# Fitting a nanobody to a phage head-tail connector protein

The site on this phage head-tail connector protein from Planococcaceae poses a mixed chemical problem. A glutamate sits among the hydrophobic side chains of a helix, with charged residues on the flexible segments nearby. A binder has to cover the greasy surface while giving that carboxylate something in exchange for the water it loses.

Target sequence: MDYKPSEKDIDEIKSINGISAEVTKHDDYYRTMLPMLLEVVVGHTNNTFGGVYPDGSINLPGPVKIYLAKALERSLMTTGLKSRSMGSVSYSYDTSVPKELEGFLAPYKKVRFRASR

Starting nanobody: QVQLQESGGGLVQAGDSLRLSCAASGRTSILNMAGWFRQAPGKEREFVAGIGLFLGATHYADFVKGRFTISRDNVKNTVYLQMNSLKPEDTAVYYCAANRKFNLARFYRSPDYWGQGTQVTVSS

Modelled complex:
């Protein structure tokens, strides 16, 4: 089952960043990039958070949501600066894990020990 | 390592549909993202569509949104690009691409693994 963020998930991300639900100018960016950043979190932590439910939702811990919100905020500022300075659209997506945010993910990292691997 | 092999390219007429496949083999468990890029003659390679291999997250370039659909079959280690309403401007070599875990930014700029490419030609 594929993950799909709800509008409530988008509003929650915005709320963590101090953005009103009524401010919708970047909602398409959040709908696109929130799932992509979560793919990075899953890969980084080796943690699927119980997997995707049949309705397309995933049960994320609060600190993981905070990480995603802050990473999206940083990525959006970087994208906006490039668009403004270039005069044309540039597809530059900086979604690397920011080191200052690692603390939010640390408790959820899973160790990979496989004897046959 | 990882090998990627595209198939499904060909010559079609404007308005037709085409489905590309990308089969992955080797150490596929290290992959995080897969997708499609294209390169038209005299142009730089550009992102078309991507899919996350853990959660199925999708991202489409603005120019193909609504016409193309990316999907995956994790049992077969295969990623698909369904291309509908094709235009002559879609004529290009289409490359499958994938990256290792932790590296989404690299996926958009310079993915770790590439296929050999498959030609799509759309005539008027």

Numbering runs sequentially along each chain and follows no antibody scheme. All structures and effects here are computed, by comparing predicted complexes, and none is measured.

At the start, the backbone of binder residues F54, L55, G56 and A57 in CDR2 hydrogen-bonds to the target's E39. L55 also makes a main-chain hydrogen bond with target Y3, and framework residue R72 forms a salt bridge with target D2. CDR3 lies against the target's M36, G43 and Y93. Each variant is made from, and compared with, the working design, meaning the best one so far.

## 1. A105K and Y108Q

With A105K and Y108Q in CDR3, the nanobody is predicted to bind more tightly. A105 grazed target T95 and Y108 rested on target Y93, yet neither replacement keeps a steady contact. The pose shifts: binder F102 gains the target's M36 and E39, while L55 leaves target V42 and H59 leaves target T32. The benefit may come from this reseating, though neither mutation can be credited alone. Both enter the working design.

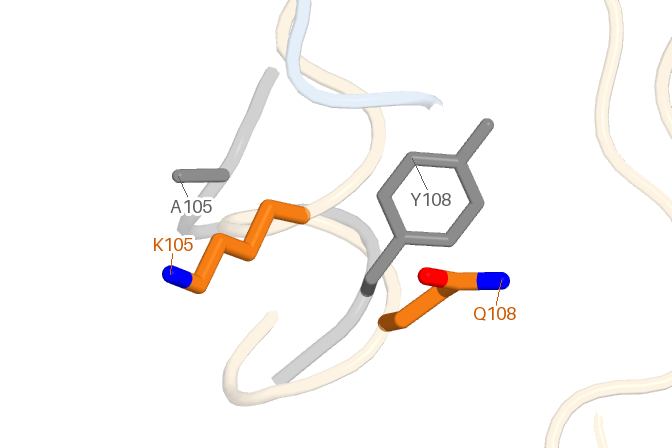
A105K and Y108Q with the old binder laid onto the new pose, old side chains gray and new ones orange; target residues, blue in the close-ups, are too distant to appear here. Dashes in these pictures mark polar contacts in a single prediction; the description keeps to bonds found in a majority of the models.

## 2. L53Q and F102S

Combining L53Q in CDR2 with F102S in CDR3 makes the modelled interface deteriorate sharply. Position 53 only brushes target E39 before and after. F102 covered the target's M36, E39 and V40, and serine no longer reaches M36. Losing a broad ring from this hydrophobic patch is a plausible cause, although the glutamine may contribute. The working design stays as it is.

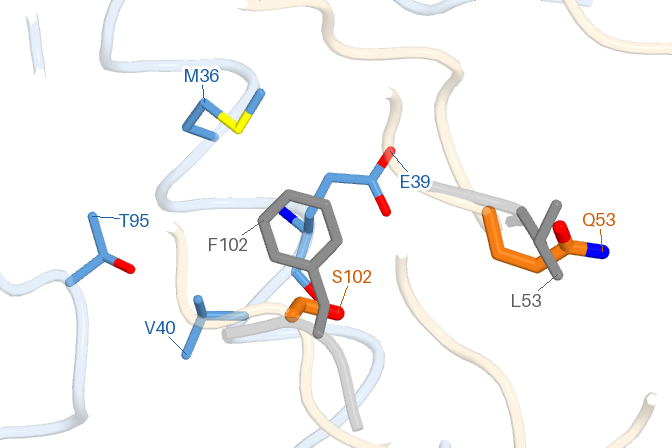
F102S and L53Q with target M36, E39, V40 and T95.

## 3. L55F and F102Q

The pair L55F and F102Q has a strongly negative predicted effect. The complex can no longer be modelled with confidence, so only the old contacts can guide us. L55 fitted against the target's Y3, L38 and E39, where a rigid ring may be too bulky, and glutamine puts a polar amide in place of the ring that covered target M36 and V40. Neither mutation is kept.

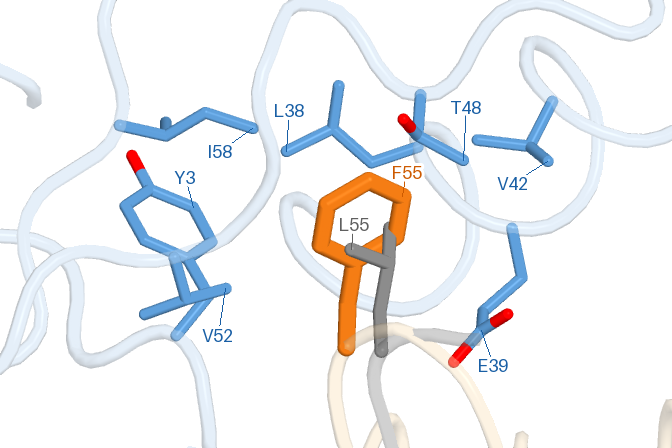
L55F with target Y3, L38, E39, V42 and neighbouring residues.

## 4. G56S and F102L

A variant carrying G56S and F102L is far less likely to bind, by the model, and again its placement is uncertain. The backbone of G56 hydrogen-bonded to target E39, and glycine can adopt conformations that strain other residues. Leucine keeps position 102 hydrophobic but lacks the flat face of a ring. Either change could be responsible, and both are dropped.

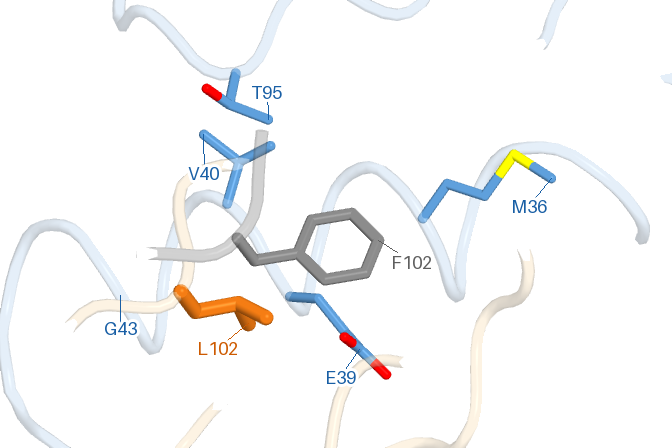
F102L with target M36, E39, V40, G43 and T95.

## 5. N103H

N103H in CDR3 leaves predicted binding essentially unchanged. The asparagine skimmed target T95, whereas histidine hydrogen-bonds to target S96. Such a bond may do little more than replace one with water. The working design keeps N103.

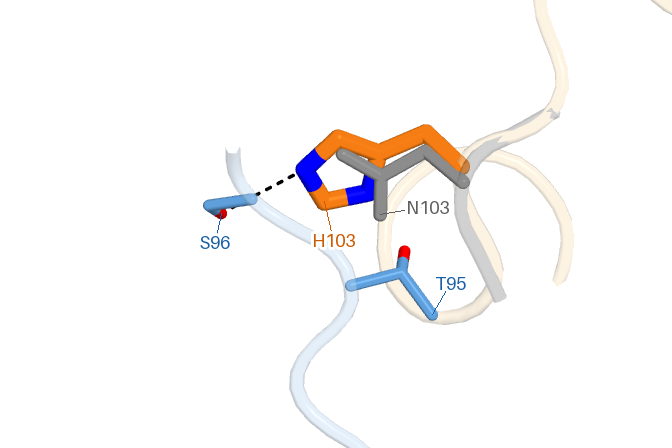
N103H beside target T95 and S96.

## 6. S29D and F54W

The modelled interface improves with S29D in CDR1 and F54W in CDR2. Tryptophan preserves the backbone bond to target E39 and the contact with V42, and its larger ring also reaches the target's T48 and R117. S29 had no steady partner, while aspartate comes just within reach of R117. Wider packing and charge attraction are both reasonable explanations, and this variant cannot separate them. Both mutations are carried forward.

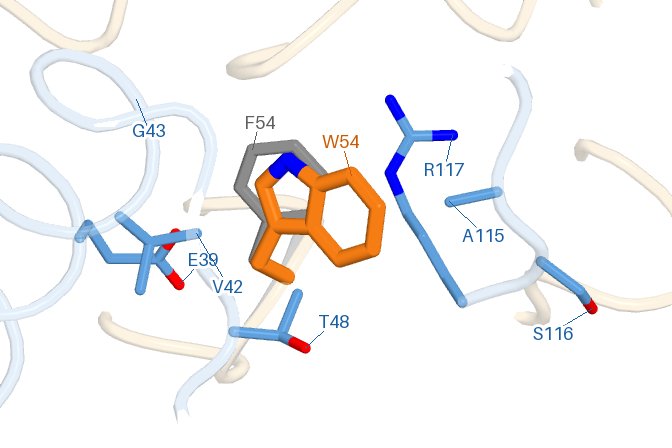
F54W with target E39, V42, T48, R117 and neighbouring residues.

## 7. Q108Y

Restoring the original tyrosine with Q108Y has a neutral predicted effect. Neither side chain holds a steady contact, so the tyrosine does not recover its old place on target Y93. In the present pose this CDR3 position seems to matter little, and Q108 stays.

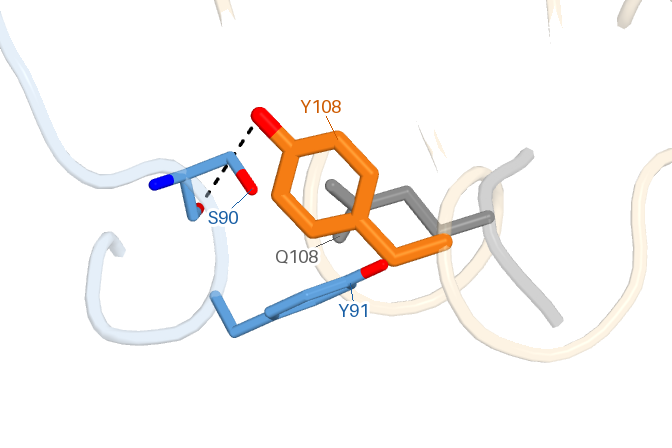
Q108Y with target S90 and Y91.

## 8. L55I

The L55I variant is predicted to bind more weakly. Isoleucine retains the hydrogen bonds to target Y3 and E39 and all of leucine's packing partners, and it adds the target's P35 and V42. The contacts therefore do not explain the loss. One possibility is that branching next to the backbone sits poorly in this part of CDR2. Leucine is retained.

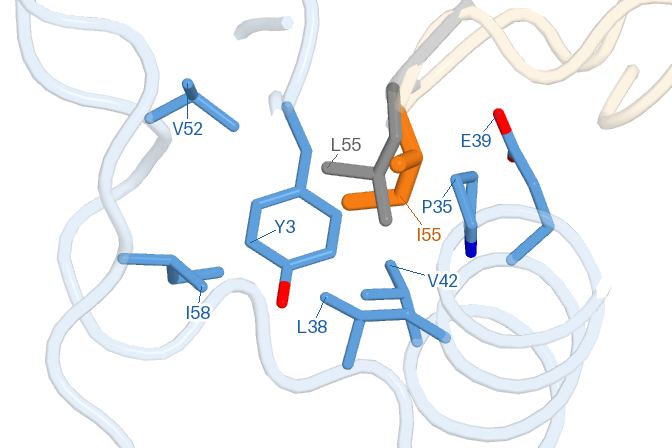
L55I with target Y3, P35, L38, E39, V42, V52 and I58.

## 9. L53F and T58Y

Together, L53F and T58Y in CDR2 are predicted to impair binding severely. L53 now lies against target R117, and phenylalanine gives that up, only grazing E39. Position 58 stays at the fringe of target M36 with either side chain. Elsewhere, binder N103 gains a hydrogen bond to target D94 and K105 meets target Y93, which H59 loses. The added bulk may unsettle the loop, but it is unclear which ring is at fault. Neither is adopted.

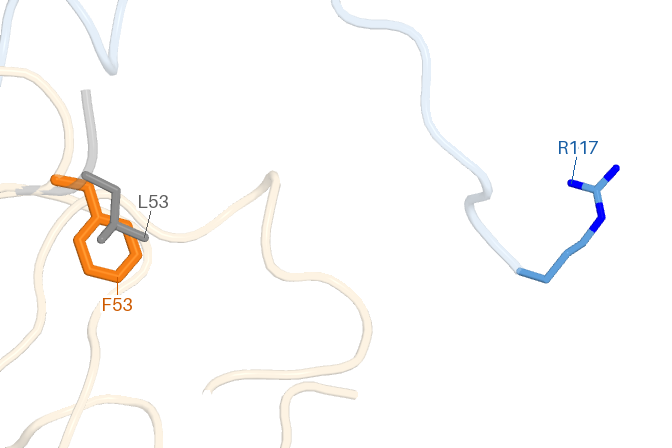
L53F with target R117.

## 10. L55F and G56I

With L55F and G56I, the nanobody is much less likely to bind, by the model, which finds no reliable arrangement for the complex. Both original residues hydrogen-bonded to target E39 through their backbone, and L55 also bonded to target Y3. Enlarging these neighbours probably disturbs that close fit. L55F has now appeared twice, but never alone, so its own cost is unknown. The working design is unchanged.

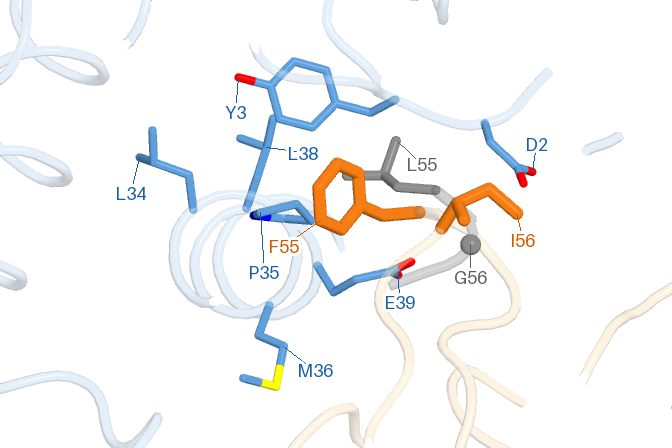
L55F and G56I, laid onto the earlier design's pose, with target D2, Y3, P35, M36, L38 and E39.

## 11. G56R

G56R on its own causes a large deterioration of the modelled interface. The arginine keeps the backbone bond to target E39 and forms a salt bridge with target D2. However, binder R72 loses its own bridge to D2, and L55 loses its main-chain bond to target Y3. The new side chain apparently takes over an existing partner and dislodges the target's N-terminal segment. New contacts from L55 to target I58 and from H59 to target M36 do not compensate, and glycine stays.

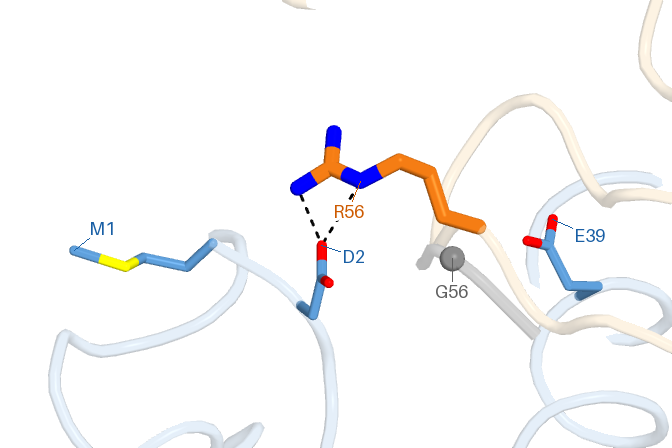
G56R with target M1, D2 and E39.

## 12. N103F

Predicted binding is about the same after N103F. Where asparagine lightly touched target T95 and S96, the ring settles against V40 and S96. Binder F102 also gains packing and a backbone hydrogen bond with target T95, and H59 reaches target M36. As with histidine, extra contact brings no clear return, which suggests a tolerant position. The mutation is not carried forward.

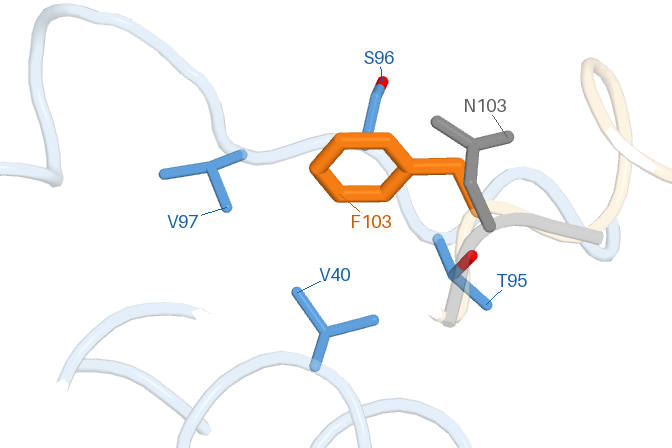
N103F with target V40, T95, S96 and V97.

## 13. N32Y

The predicted effect of N32Y in CDR1 is strongly negative. The asparagine made only glancing contact with the target's E39, G43 and R117. Tyrosine lies against V42 and G43 and hydrogen-bonds to target N46 and R112. These contacts look favorable and do not account for the result, though the ring may be too large to fit without strain. It is discarded.

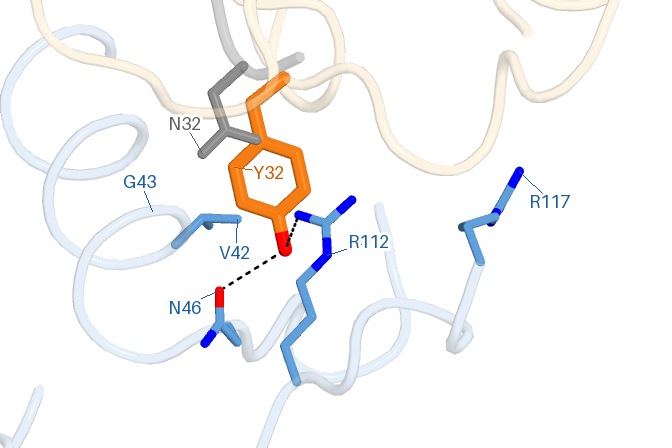
N32Y with target V42, G43, N46, R112 and R117.

## 14. I30Q and G56R

Pairing I30Q in CDR1 with G56R gives a variant predicted to bind far more weakly. I30 had no steady contact, and glutamine only just reaches target R112. R56 again takes target D2, with the same loss of the R72 salt bridge and the L55 bond to target Y3, and binder H59 trades target Y93 for M36. G56R alone was enough for a large loss, so little can be said about I30Q. Neither is kept.

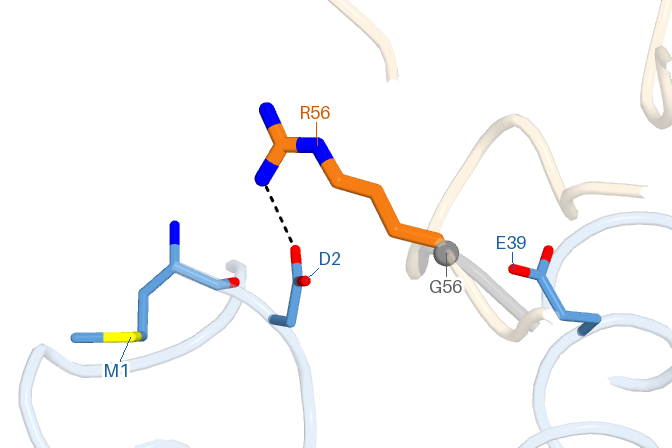
G56R with target M1, D2 and E39.

## 15. N32E

N32E is predicted to improve binding. Like asparagine, glutamate only skims target E39 and G43, and the faint contact with R117 disappears, so direct contacts offer no explanation. The target's C-terminal segment carries R112, R114 and R117, and longer-range attraction to these is a plausible reason. A slender, flexible side chain may also fit where tyrosine's ring is awkward. E32 joins the working design.

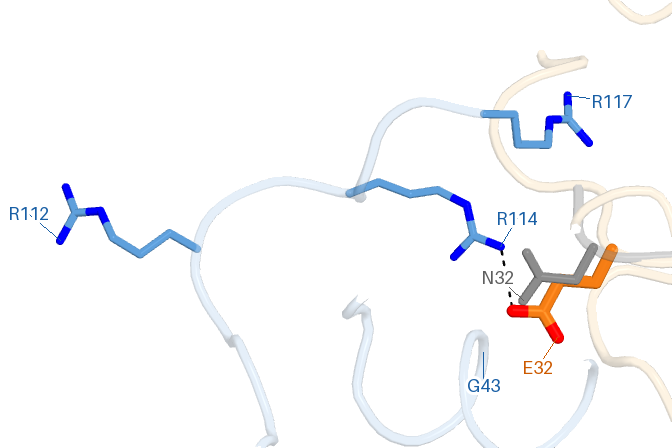
N32E with target G43, R112, R114 and R117.

## 16. A57I

A57I in CDR2 makes binding far less likely, by the model, and leaves no dependable picture of the complex. Alanine's methyl group nestled against the target's P35, M36 and E39 while its backbone hydrogen-bonded to E39. There is probably no room for a branched side chain without pushing the loop off the helix. Alanine remains.

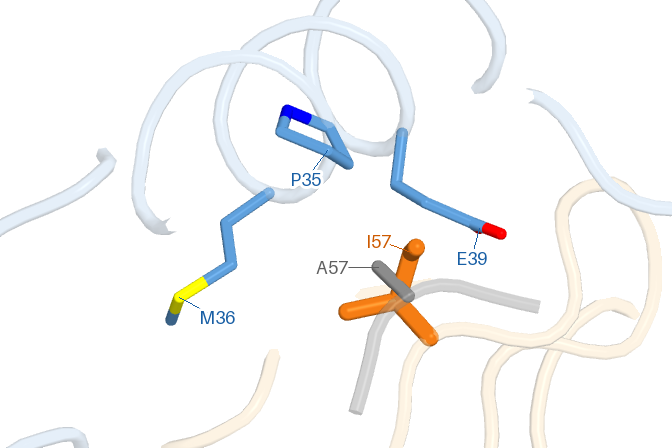
A57I with target P35, M36 and E39.

## 17. L53N and F102N

The modelled interface deteriorates greatly with L53N and F102N, and the pose shifts. N53 loses leucine's contact with target R117. N102 touches and hydrogen-bonds to target E39 but leaves M36 and V40. As with the earlier polar pair at these positions, the loss of hydrophobic cover is the likely cost, though it cannot be divided between them. Both are set aside.

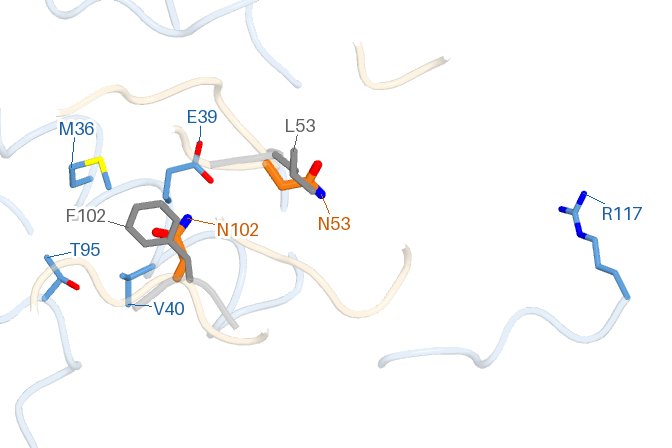
F102N and L53N with target M36, E39, V40, T95 and R117.

## 18. L31R and R100Y

L31R in CDR1 with R100Y in CDR3 makes no appreciable difference to predicted binding. Position 31 keeps its backbone hydrogen bond to target R117, although arginine brings a like charge close to it. Position 100 has no steady contact either way. A main-chain bond can survive a change of side chain, which may explain the tolerance. The working design is left unchanged.

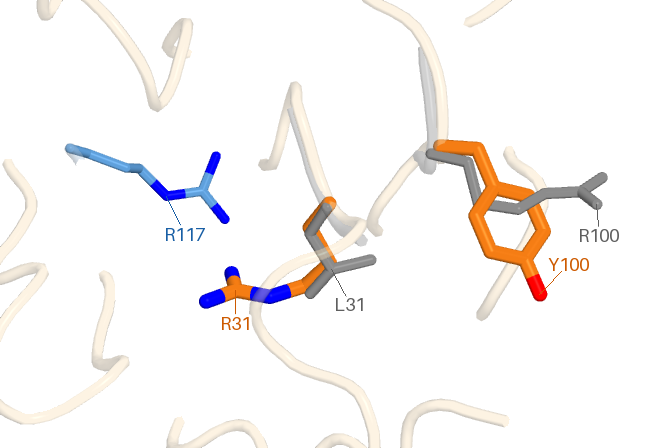
L31R and R100Y with target R117.

## What the target asks of a binder

The best design is variant 15, which carries S29D, N32E, F54W, A105K and Y108Q and is predicted to bind much more tightly than the starting nanobody.

Final sequence: QVQLQESGGGLVQAGDSLRLSCAASGRTDILEMAGWFRQAPGKEREFVAGIGLWLGATHYADFVKGRFTISRDNVKNTVYLQMNSLKPEDTAVYYCAANRKFNLKRFQRSPDYWGQGTQVTVSS

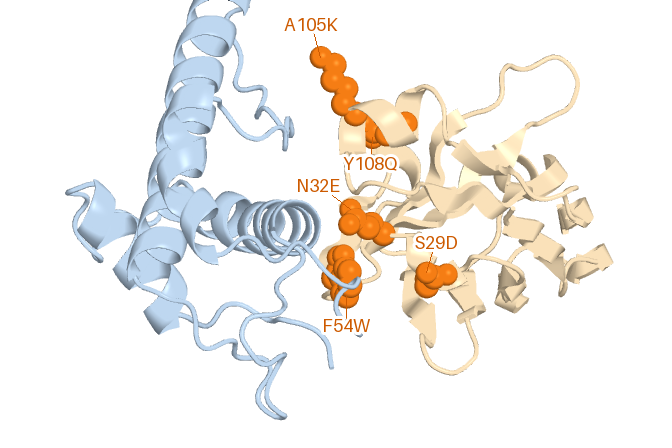
The final complex, with the target pale blue, the binder pale orange and side chains that differ from the start as orange spheres.

In this confidently modelled complex, CDR2 carries the centre of the interface, with the backbone of residues 54 to 57 hydrogen-bonding to target E39. The predictions favor leucine at 55, against target Y3 and L38, glycine at 56 and alanine at 57, along with an undisturbed salt bridge from binder R72 to target D2. Position 54 accommodates a large aromatic, with tryptophan spanning the target's V42, T48, R114 and R117.

On one side, binder F102, L104 and H59 cover the patch formed by target M36, V40 and Y93. On the other, L53 rests on target R117, and the backbone of CDR1 residues 28, 29 and 31 bonds to R114 or R117. The predictions favor an acidic side chain at 32 and are compatible with another at 29. They also support keeping L53 and F102, though these were only ever changed alongside other residues. Positions 103 and 108 appear tolerant, as do 31 and 100 when changed together.

The changes to avoid, by the model, are added bulk at 56 or 57, isoleucine at 55, tyrosine at 32, and polar replacements of L53 and F102 together. Extra contacts alone are a poor guide here: the predictions favor designs that preserve the close backbone fit around target E39 and build outward from it.